Mutating an antibody Fv against a Bacillus delta endotoxin domain protein

The target was a delta endotoxin C-terminal domain-containing protein from Bacillus.

Target sequence, possibly one domain of the protein: SAAQNVQITNFDEDTEYTLRVRGKGKGKITIQHGTTGEQVETMIFSQKNMQKQELSYLTFETAEIEIEITSEDGGLTIDSIELIEMTEM

Starting Fv, numbered sequentially along each chain: VH: QVQLVQSGAEVKKPGASVKVSCKASGYTFTSYYIHWVRQAPGQGLEWIGYINTKSGKTYYNQKFKNRVTMTRDTSTSTAYMELSRLRSEDTAVYYCARASLRPSPSRGRFEIWGQGTTLTVSS VL: DIQMTQSPSSLSASVGDRVTITCKASQSLTQNVNKYLNWYQQKPGKAPKLLIYAASKLQSGVPSRFSGSGSGTDFTLTISPVQAEDFATYYCQQSLQRLVTFGAGTKLELK

Computed backbone of the complex, before any changes:
């Protein structure tokens, strides 16, 4: 499989985030701590149409995360990746 | 080897404040959060909040937000919880606990607990 | 806040019995492949002890007679066979949100 990494560095520790990914096809997105490589969450794609998926309540122990995109047989297309702060009380 | 050792029992009058300490040993203090949980006599576990020991940032249960302050001293590997304007219903055993920061699947679990600090609030 | 409802509040059992304790969350604790539910045992005068994490994973040093299952909002802790040292109070706890909540507890008593 093919893999691609994206680093995100400007987020607050201890804040809850929603990861929103728009994509189609087959594969996965793995969120890892950039300093330790520890896998945080995995988002599985197996969808024909460009649609969004979300993972919520993500918190990170460091100010740096890495998002690894792994395509199954080259079949995963990602339109956008957003990390959105959850500001609810 | 990894342990959290808390300060001793406290007896206070209503309106006073209490500060409980939680000294960590056997691990890197700034690599884990410290949570505080209390238990009134005969009751269940009630979460109070946590402190990020590296940054000092805190997050509190709304019930206690105006009366609790959590701090830490990284040079002594010690966390503190102060509760002010004490009431009789604050009578409880107060625990500190170390929380794993790994979000999945070990996220938010309390593997290591202090021995507890008994607080009695009575007039 | 995610509310955690445990049932029963107490139960009696004999050594050798199979016991099941239920925990229900006000919203799903399953996100993708991960389940954010932990179980603790507490004996009088002692701090809680972690038994099960991630709904079904056994903490190191915990006997295999303890098992956890469930997904979504419904989770169970099973003890089979119950041993004399298992008479205690059991709590479920969600770890999905940074705001932690516990169930009210289930007291397991000797019949």
């Amino acid at each position: 499989s093919a893999a691609q990494n994206v680093q995100i560095t400007n987020f607050d520790e201890d804040t809850e985030y929603t990861l929103r990914v728009r994509g189609k096809g087959k594969g996965k997105i793995t969120i890892q701590h950039g300093t330790t490589g520890e896998q945080v969450e995995t988002m599985i794609f197996s969808q024909k149409n460009m649609q969004k998926q979300e993972l919520s309540y993500l918190t990170f122990e460091t100010a740096e995360i890495e998002i690894e995109i792994t395509s199954e047989d080259g079949g995963l297309t990602i339109d956008s990746i957003e990390l959105i702060e959850m500001t609810e009380m | 080897q990894v342990q959290l050792v808390q300060s001793g029992a406290e007896v206070k009058k209503p309106g006073a404040s209490v500060k409980v300490s939680c000294k960590a040993s056997g691990y890197t203090f700034t690599s884990y959060y410290i949570h505080w949980v209390r238990q009134a006599p005969g009751q269940g576990l009630e979460w109070i909040g946590y402190i990020n020991t590296k940054s000092g940032k805190t997050y509190y249960n709304q019930k206690f937000k105006n009366r609790v302050t959590m701090t830490r001293d990284t040079s002594t590997s010690t966390a503190y919880m102060e509760l002010s304007r004490l009431r009789s219903e604050d009578t409880a055993v107060y625990y500190c606990a170390r929380a794993s920061l790994r979000p999945s699947p070990s996220r938010g679990r309390f593997e290591i607990w202090g021995q507890g600090t008994t607080l009695t609030v009575s007039s | 806040d995610i509310q955690m409802t445990q049932s029963p509040s107490s139960l009696s059992a004999s050594v050798g019995d199979r016991v099941t304790i239920t925990c229900k969350a006000s919203q799903s604790l399953t996100q993708n492949v991960n389940k954010y539910l932990n179980w603790y045992q507490q004996k009088p005068g002692k701090a809680p002890k972690l038994l099960i994490y991630a709904a079904s994973k056994l903490q190191s040093g915990v006997p295999s007679r303890f098992s956890g299952s469930g997904s979504g909002t419904d989770f169970t802790l099973t003890i089979s066979p119950v041993q004399a040292e298992d008479f205690a109070t059991y709590y479920c706890q969600q770890s999905l949100q940074r705001l932690v909540t516990f169930g009210a507890g289930t007291k397991l008593e000797l019949k």

Nothing here was measured; all structures and binding outcomes are computed predictions.

The first design carried light Q97S and brought no predicted gain or loss. Glutamine at this CDR-L3 position rested against target Y57, and serine did too, suggesting that the contact did not need the longer side chain. The starting Fv remained the parent sequence.

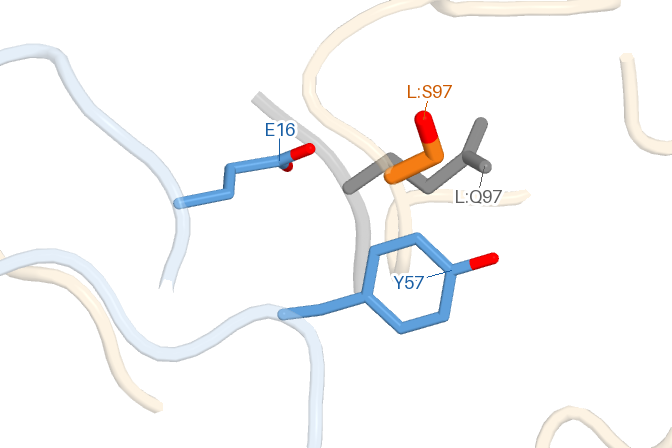
Light Q97S near target E16 and Y57, with the old side chain gray, the new one orange and target residues blue. These views use one predicted model apiece and draw its polar contacts as dashes; the discussion ignores those that don't recur across predictions.

The design combining light Q31V and L96I was predicted to bind far less strongly than the parent sequence, and was dropped. In CDR-L1, light Q31 had lain against target L55 and S56 and hydrogen-bonded to the S56 backbone, while light L96 in CDR-L3 had touched target Y57. The variant could not be placed reliably on the target. Valine has no side-chain hydrogen bond to offer, a plausible cost, but the two mutations were not separated.

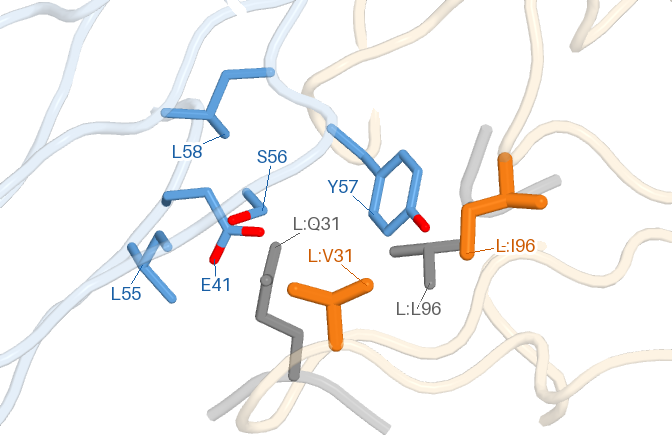
Light Q31V and L96I with target E41, L55, S56, Y57 and L58.

Under heavy T53P and E111D, computed affinity held steady, and neither was kept. These positions, in CDR-H2 and CDR-H3, made no lasting target contact before or after. Elsewhere, light N32 moved its hydrogen bond from the backbone of target T42 to that of I44, and light Q27 lost its bond to target Y57.

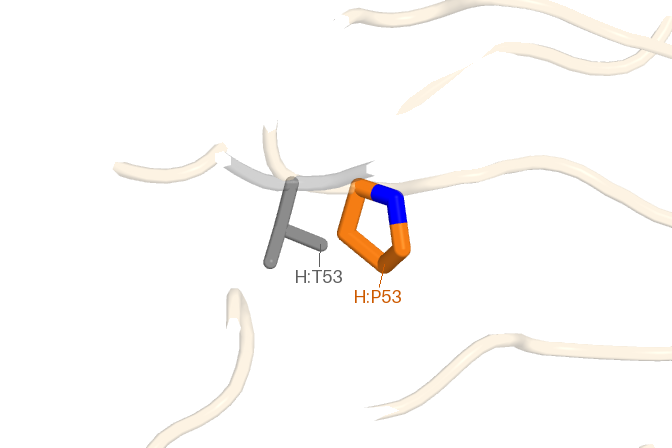
Heavy T53P, with no target residue near enough to draw.

Light Q31L alone was a design to drop, with weaker predicted binding. No dependable binding geometry emerged. Leucine is close to glutamine in size and might seem a natural neighbour for target L55, but it lacks the amide that bonded to the target S56 backbone. The likely lesson was that hydrophobic bulk could not replace this polar contact.

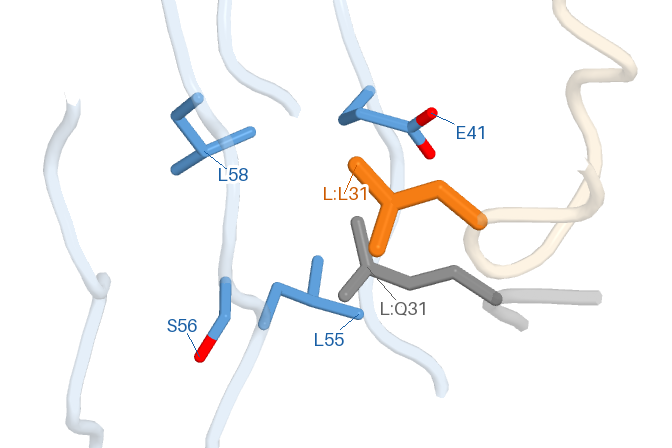
Light Q31L with target E41, L55, S56 and L58.

With light Q97N and R98A, the Fv was modelled to bind much less strongly than the parent sequence, which stayed in place. Light Q97 had touched target Y57. Light R98 had hydrogen-bonded to the backbone of target D14 and held target E16 through packing, a salt bridge and a bond from its own backbone. The variant's placement was uncertain. Since position 97 had tolerated serine, removing the positive charge from this acidic loop was the likelier cause, though R98A was never tried alone.

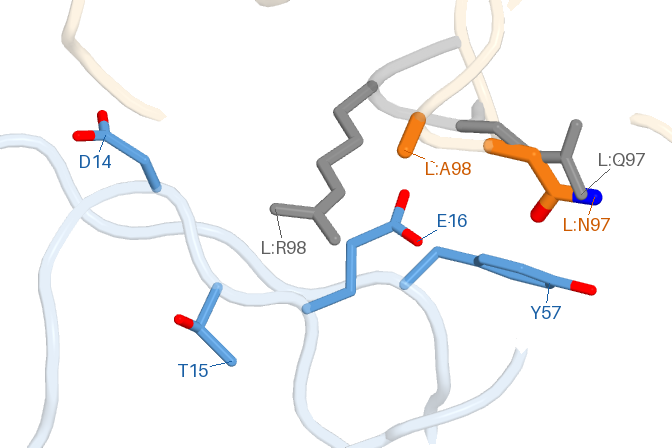
Light R98A and Q97N, laid onto the earlier design's pose, with target D14, T15, E16 and Y57.

Under light Q31L and N32R, predicted affinity went down sharply, and the pair was discarded. Besides the light Q31 contacts, the parent sequence had light N32 against target M43 and I44, bonded to the T42 backbone. The new contacts could not be modelled with confidence. The fall exceeded that for Q31L alone, suggesting that long, charged arginine fitted poorly beside these hydrophobic residues.

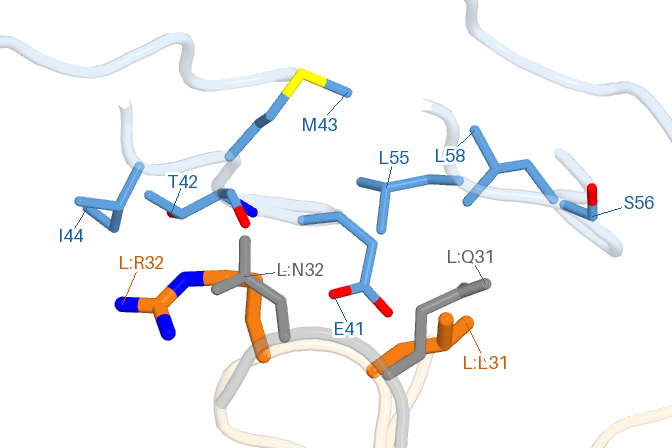
Light N32R and Q31L with target E41, T42, M43, I44, L55, S56 and L58.

The heavy R102K and light N32I design gave neither gain nor loss in the predictions, and was not carried forward. In CDR-H3, heavy R102 had only grazed target E38 and E61, whereas lysine lay against E38 and formed a salt bridge with it. Light I32 exchanged asparagine's contacts for packing against target L55, and heavy P105 gained contact with target E41 and L58. The new interactions may simply have offset those lost.

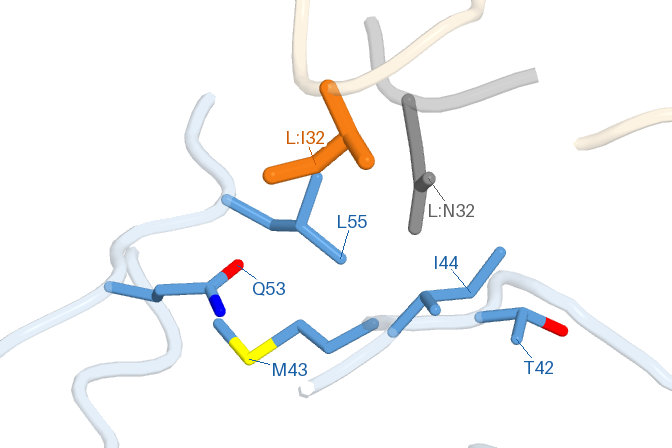
Light N32I with target T42, M43, I44, Q53 and L55.

The heavy Y50K design was expected to bind about as strongly as the parent sequence, which was retained. This CDR-H2 tyrosine had just brushed target D14. Lysine found no stable contact despite its complementary charge, and heavy N52 lost its packing and hydrogen bond with D14. Placing a positive charge near an acid did not guarantee a salt bridge.

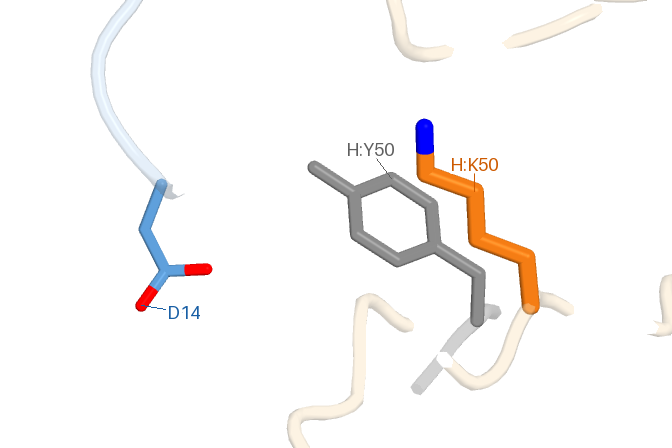
Heavy Y50K with target D14.

Under heavy L101W, predicted affinity went up, and this design became the parent sequence. Leucine in CDR-H3 had leaned on target E61. Tryptophan kept that contact, added a hydrogen bond to E61 and reached target H33, so its broad ring and polar NH plausibly helped. The light chain also shifted: its N32 bonded to target Q53 and the I44 backbone instead of T42, and its V33 met target T42. Light Q27 and N34 lost their bonds to target Y57 and E41, respectively.

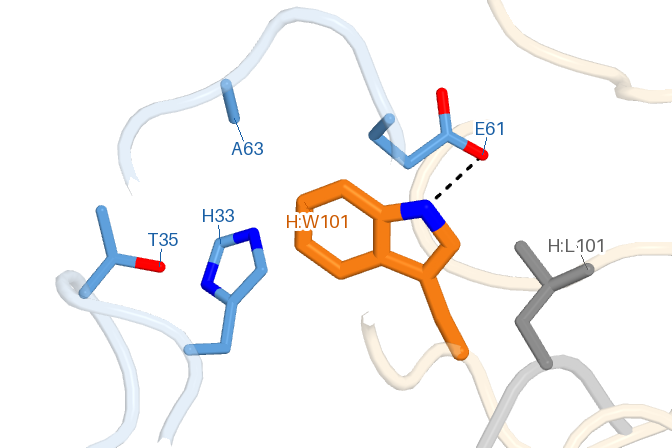
Heavy L101W with target H33, T35, E61 and A63.

The design adding heavy K57Y and P103I was a keeper, predicted to bind better, and became the parent sequence. In CDR-H2, lysine had touched target D14; tyrosine covered both E13 and D14 and hydrogen-bonded to D14. In CDR-H3, proline had contacted target H33, V40 and F60, of which isoleucine kept only F60. Heavy N52 gained a bond to target E13, while bonds from heavy Y33 to target D14 and from light Q97 to target Y57 disappeared. Better coverage of the acidic loop was a possible explanation, but neither mutation could be credited alone.

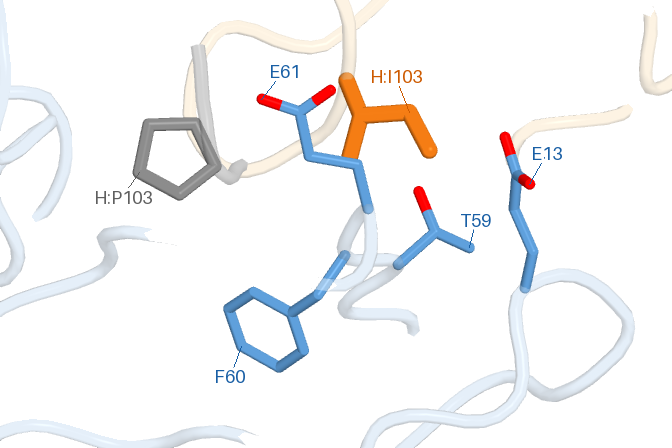
Heavy P103I, with the old binder laid onto the new pose, beside target E13, T59, F60 and E61.

With heavy S104N and R109I, both in CDR-H3, modelled binding matched the parent sequence, and the pair was left behind. Heavy S104 had bonded to the target T59 backbone, whereas asparagine settled against target V40 and E41. Heavy I103 lost contact with target F60, and neither residue at heavy 109 engaged the target consistently.

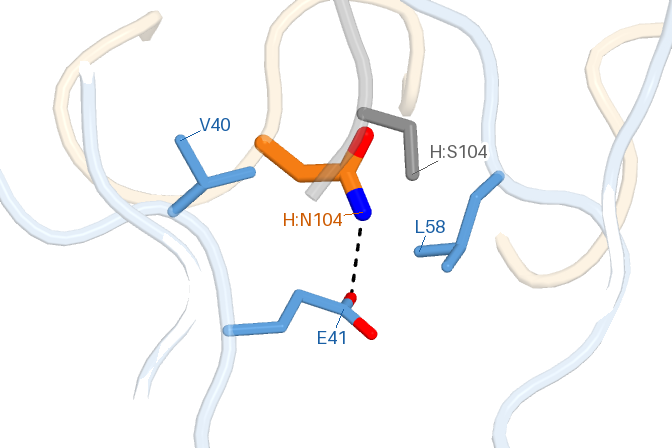
Heavy S104N, with the old binder laid onto the new pose, beside target V40, E41 and L58.

Under heavy S106G, computed affinity stayed level, and the parent sequence stood. This CDR-H3 serine had no persistent target contact, and glycine only skimmed target T59, so the side chain apparently contributed little.

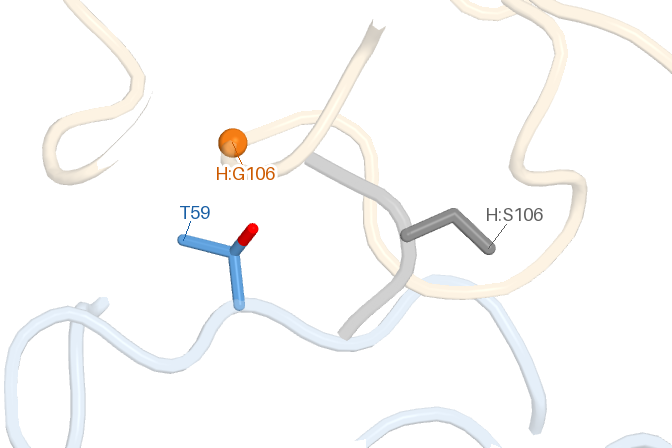
Heavy S106G, with the old binder laid onto the new pose, beside target T59.

The heavy S104L and P105L design showed no predicted gain or loss, and was not kept. Heavy L104 traded serine's bond to the target T59 backbone for contact with target V40, F60 and I65. Heavy L105 reached target V40, E41, L58 and F60, where proline had made no regular contact, while heavy I103 lost F60. Leucines suit such a largely hydrophobic patch, and the contacts did not clearly explain why no benefit followed.

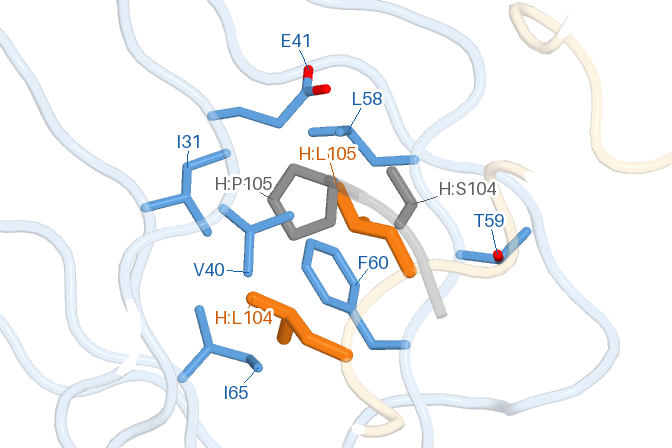
Heavy S104L and P105L, with the old binder laid onto the new pose, beside target I31, V40, E41, L58, T59, F60 and I65.

The design with heavy T53P and W101L was predicted to bind more strongly than the parent sequence, and replaced it. Heavy 53 still made no lasting contact. Heavy W101 had rested on target H33, the restored leucine scarcely reached target E38, and heavy I103 lost target F60. These contacts did not explain the gain. Proline may have steadied CDR-H2 in its new form, but T53P had earlier been part of a neutral pair and tryptophan had earlier beaten leucine, so the effects seemed to depend on the surrounding sequence.

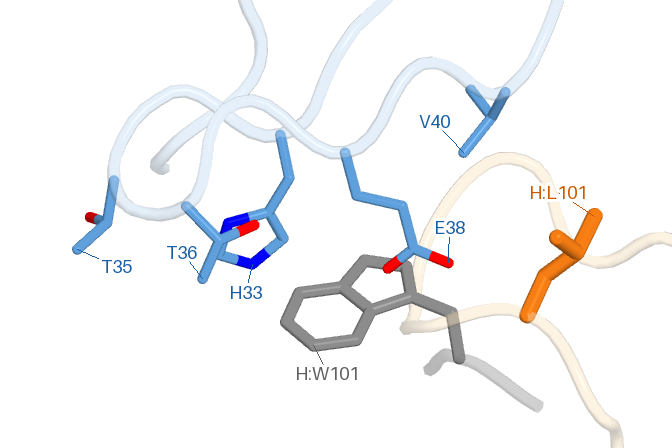
Heavy W101L with target H33, T35, T36, E38 and V40.

Under light N32D and V33F, predicted affinity fell steeply, and both were rejected. Light N32 had lain against target M43 and I44 and bonded to Q53 and the I44 backbone, while light V33 had touched I44. The variant yielded no trustworthy complex. Aspartate removes a hydrogen-bond donor and brings negative charge to an acidic target, and phenylalanine adds bulk; either could have unsettled CDR-L1.

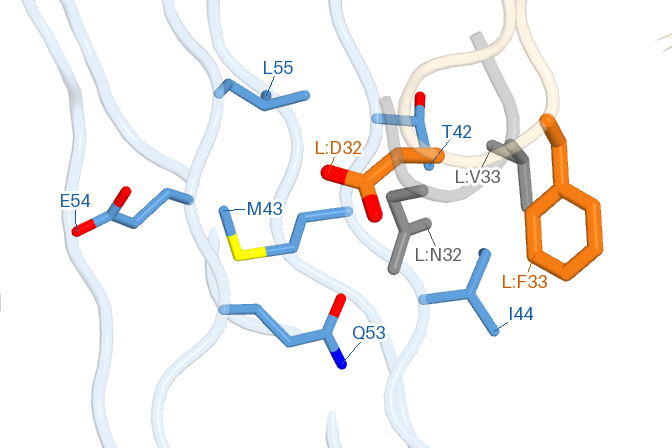
Light N32D and V33F with target T42, M43, I44, Q53, E54 and L55.

The best design overall carried heavy T53P, K57Y and P103I, with heavy L101 restored and the light chain unchanged. It was predicted to bind far better than the starting Fv, although its modelled interface was only moderately confident.

Its sequence: VH: QVQLVQSGAEVKKPGASVKVSCKASGYTFTSYYIHWVRQAPGQGLEWIGYINPKSGYTYYNQKFKNRVTMTRDTSTSTAYMELSRLRSEDTAVYYCARASLRISPSRGRFEIWGQGTTLTVSS VL: DIQMTQSPSSLSASVGDRVTITCKASQSLTQNVNKYLNWYQQKPGKAPKLLIYAASKLQSGVPSRFSGSGSGTDFTLTISPVQAEDFATYYCQQSLQRLVTFGAGTKLELK

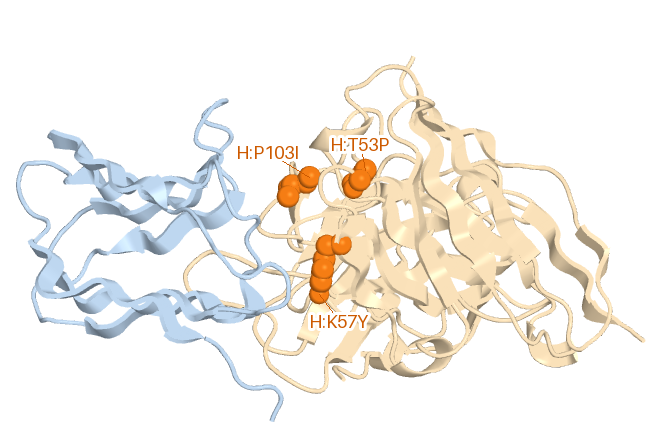
The whole final complex, with the target pale blue, the binder pale orange and side chains that differ from the start as orange spheres.

The predictions favored a binder whose light chain met the target's strands with neutral polar side chains: light Q31 at the target S56 backbone, light N32 at target I44 and Q53, and light N34 and Y36 at target T42 and E41. Light L96 and Q97 covered target Y57, and positively charged light R98 paired with target E16. On the heavy chain, the favored design placed aromatic Y57 over target E13 and D14, with polar heavy N52 and S55 bonding to E13. Basic heavy K54 and R107 paired with target E61 and E41, while heavy I103 and S104 lay along the target loop from T59 to E61.

The predictions argued most directly against a hydrophobic replacement for light Q31. On the evidence of paired mutations, they also discouraged removing light R98 or bringing charge and bulk to light 32 and 33. Extra hydrophobic contact at heavy 104 and 105 brought no predicted advantage, and the preferred side chain at heavy 101 appeared to depend on the mutations around it.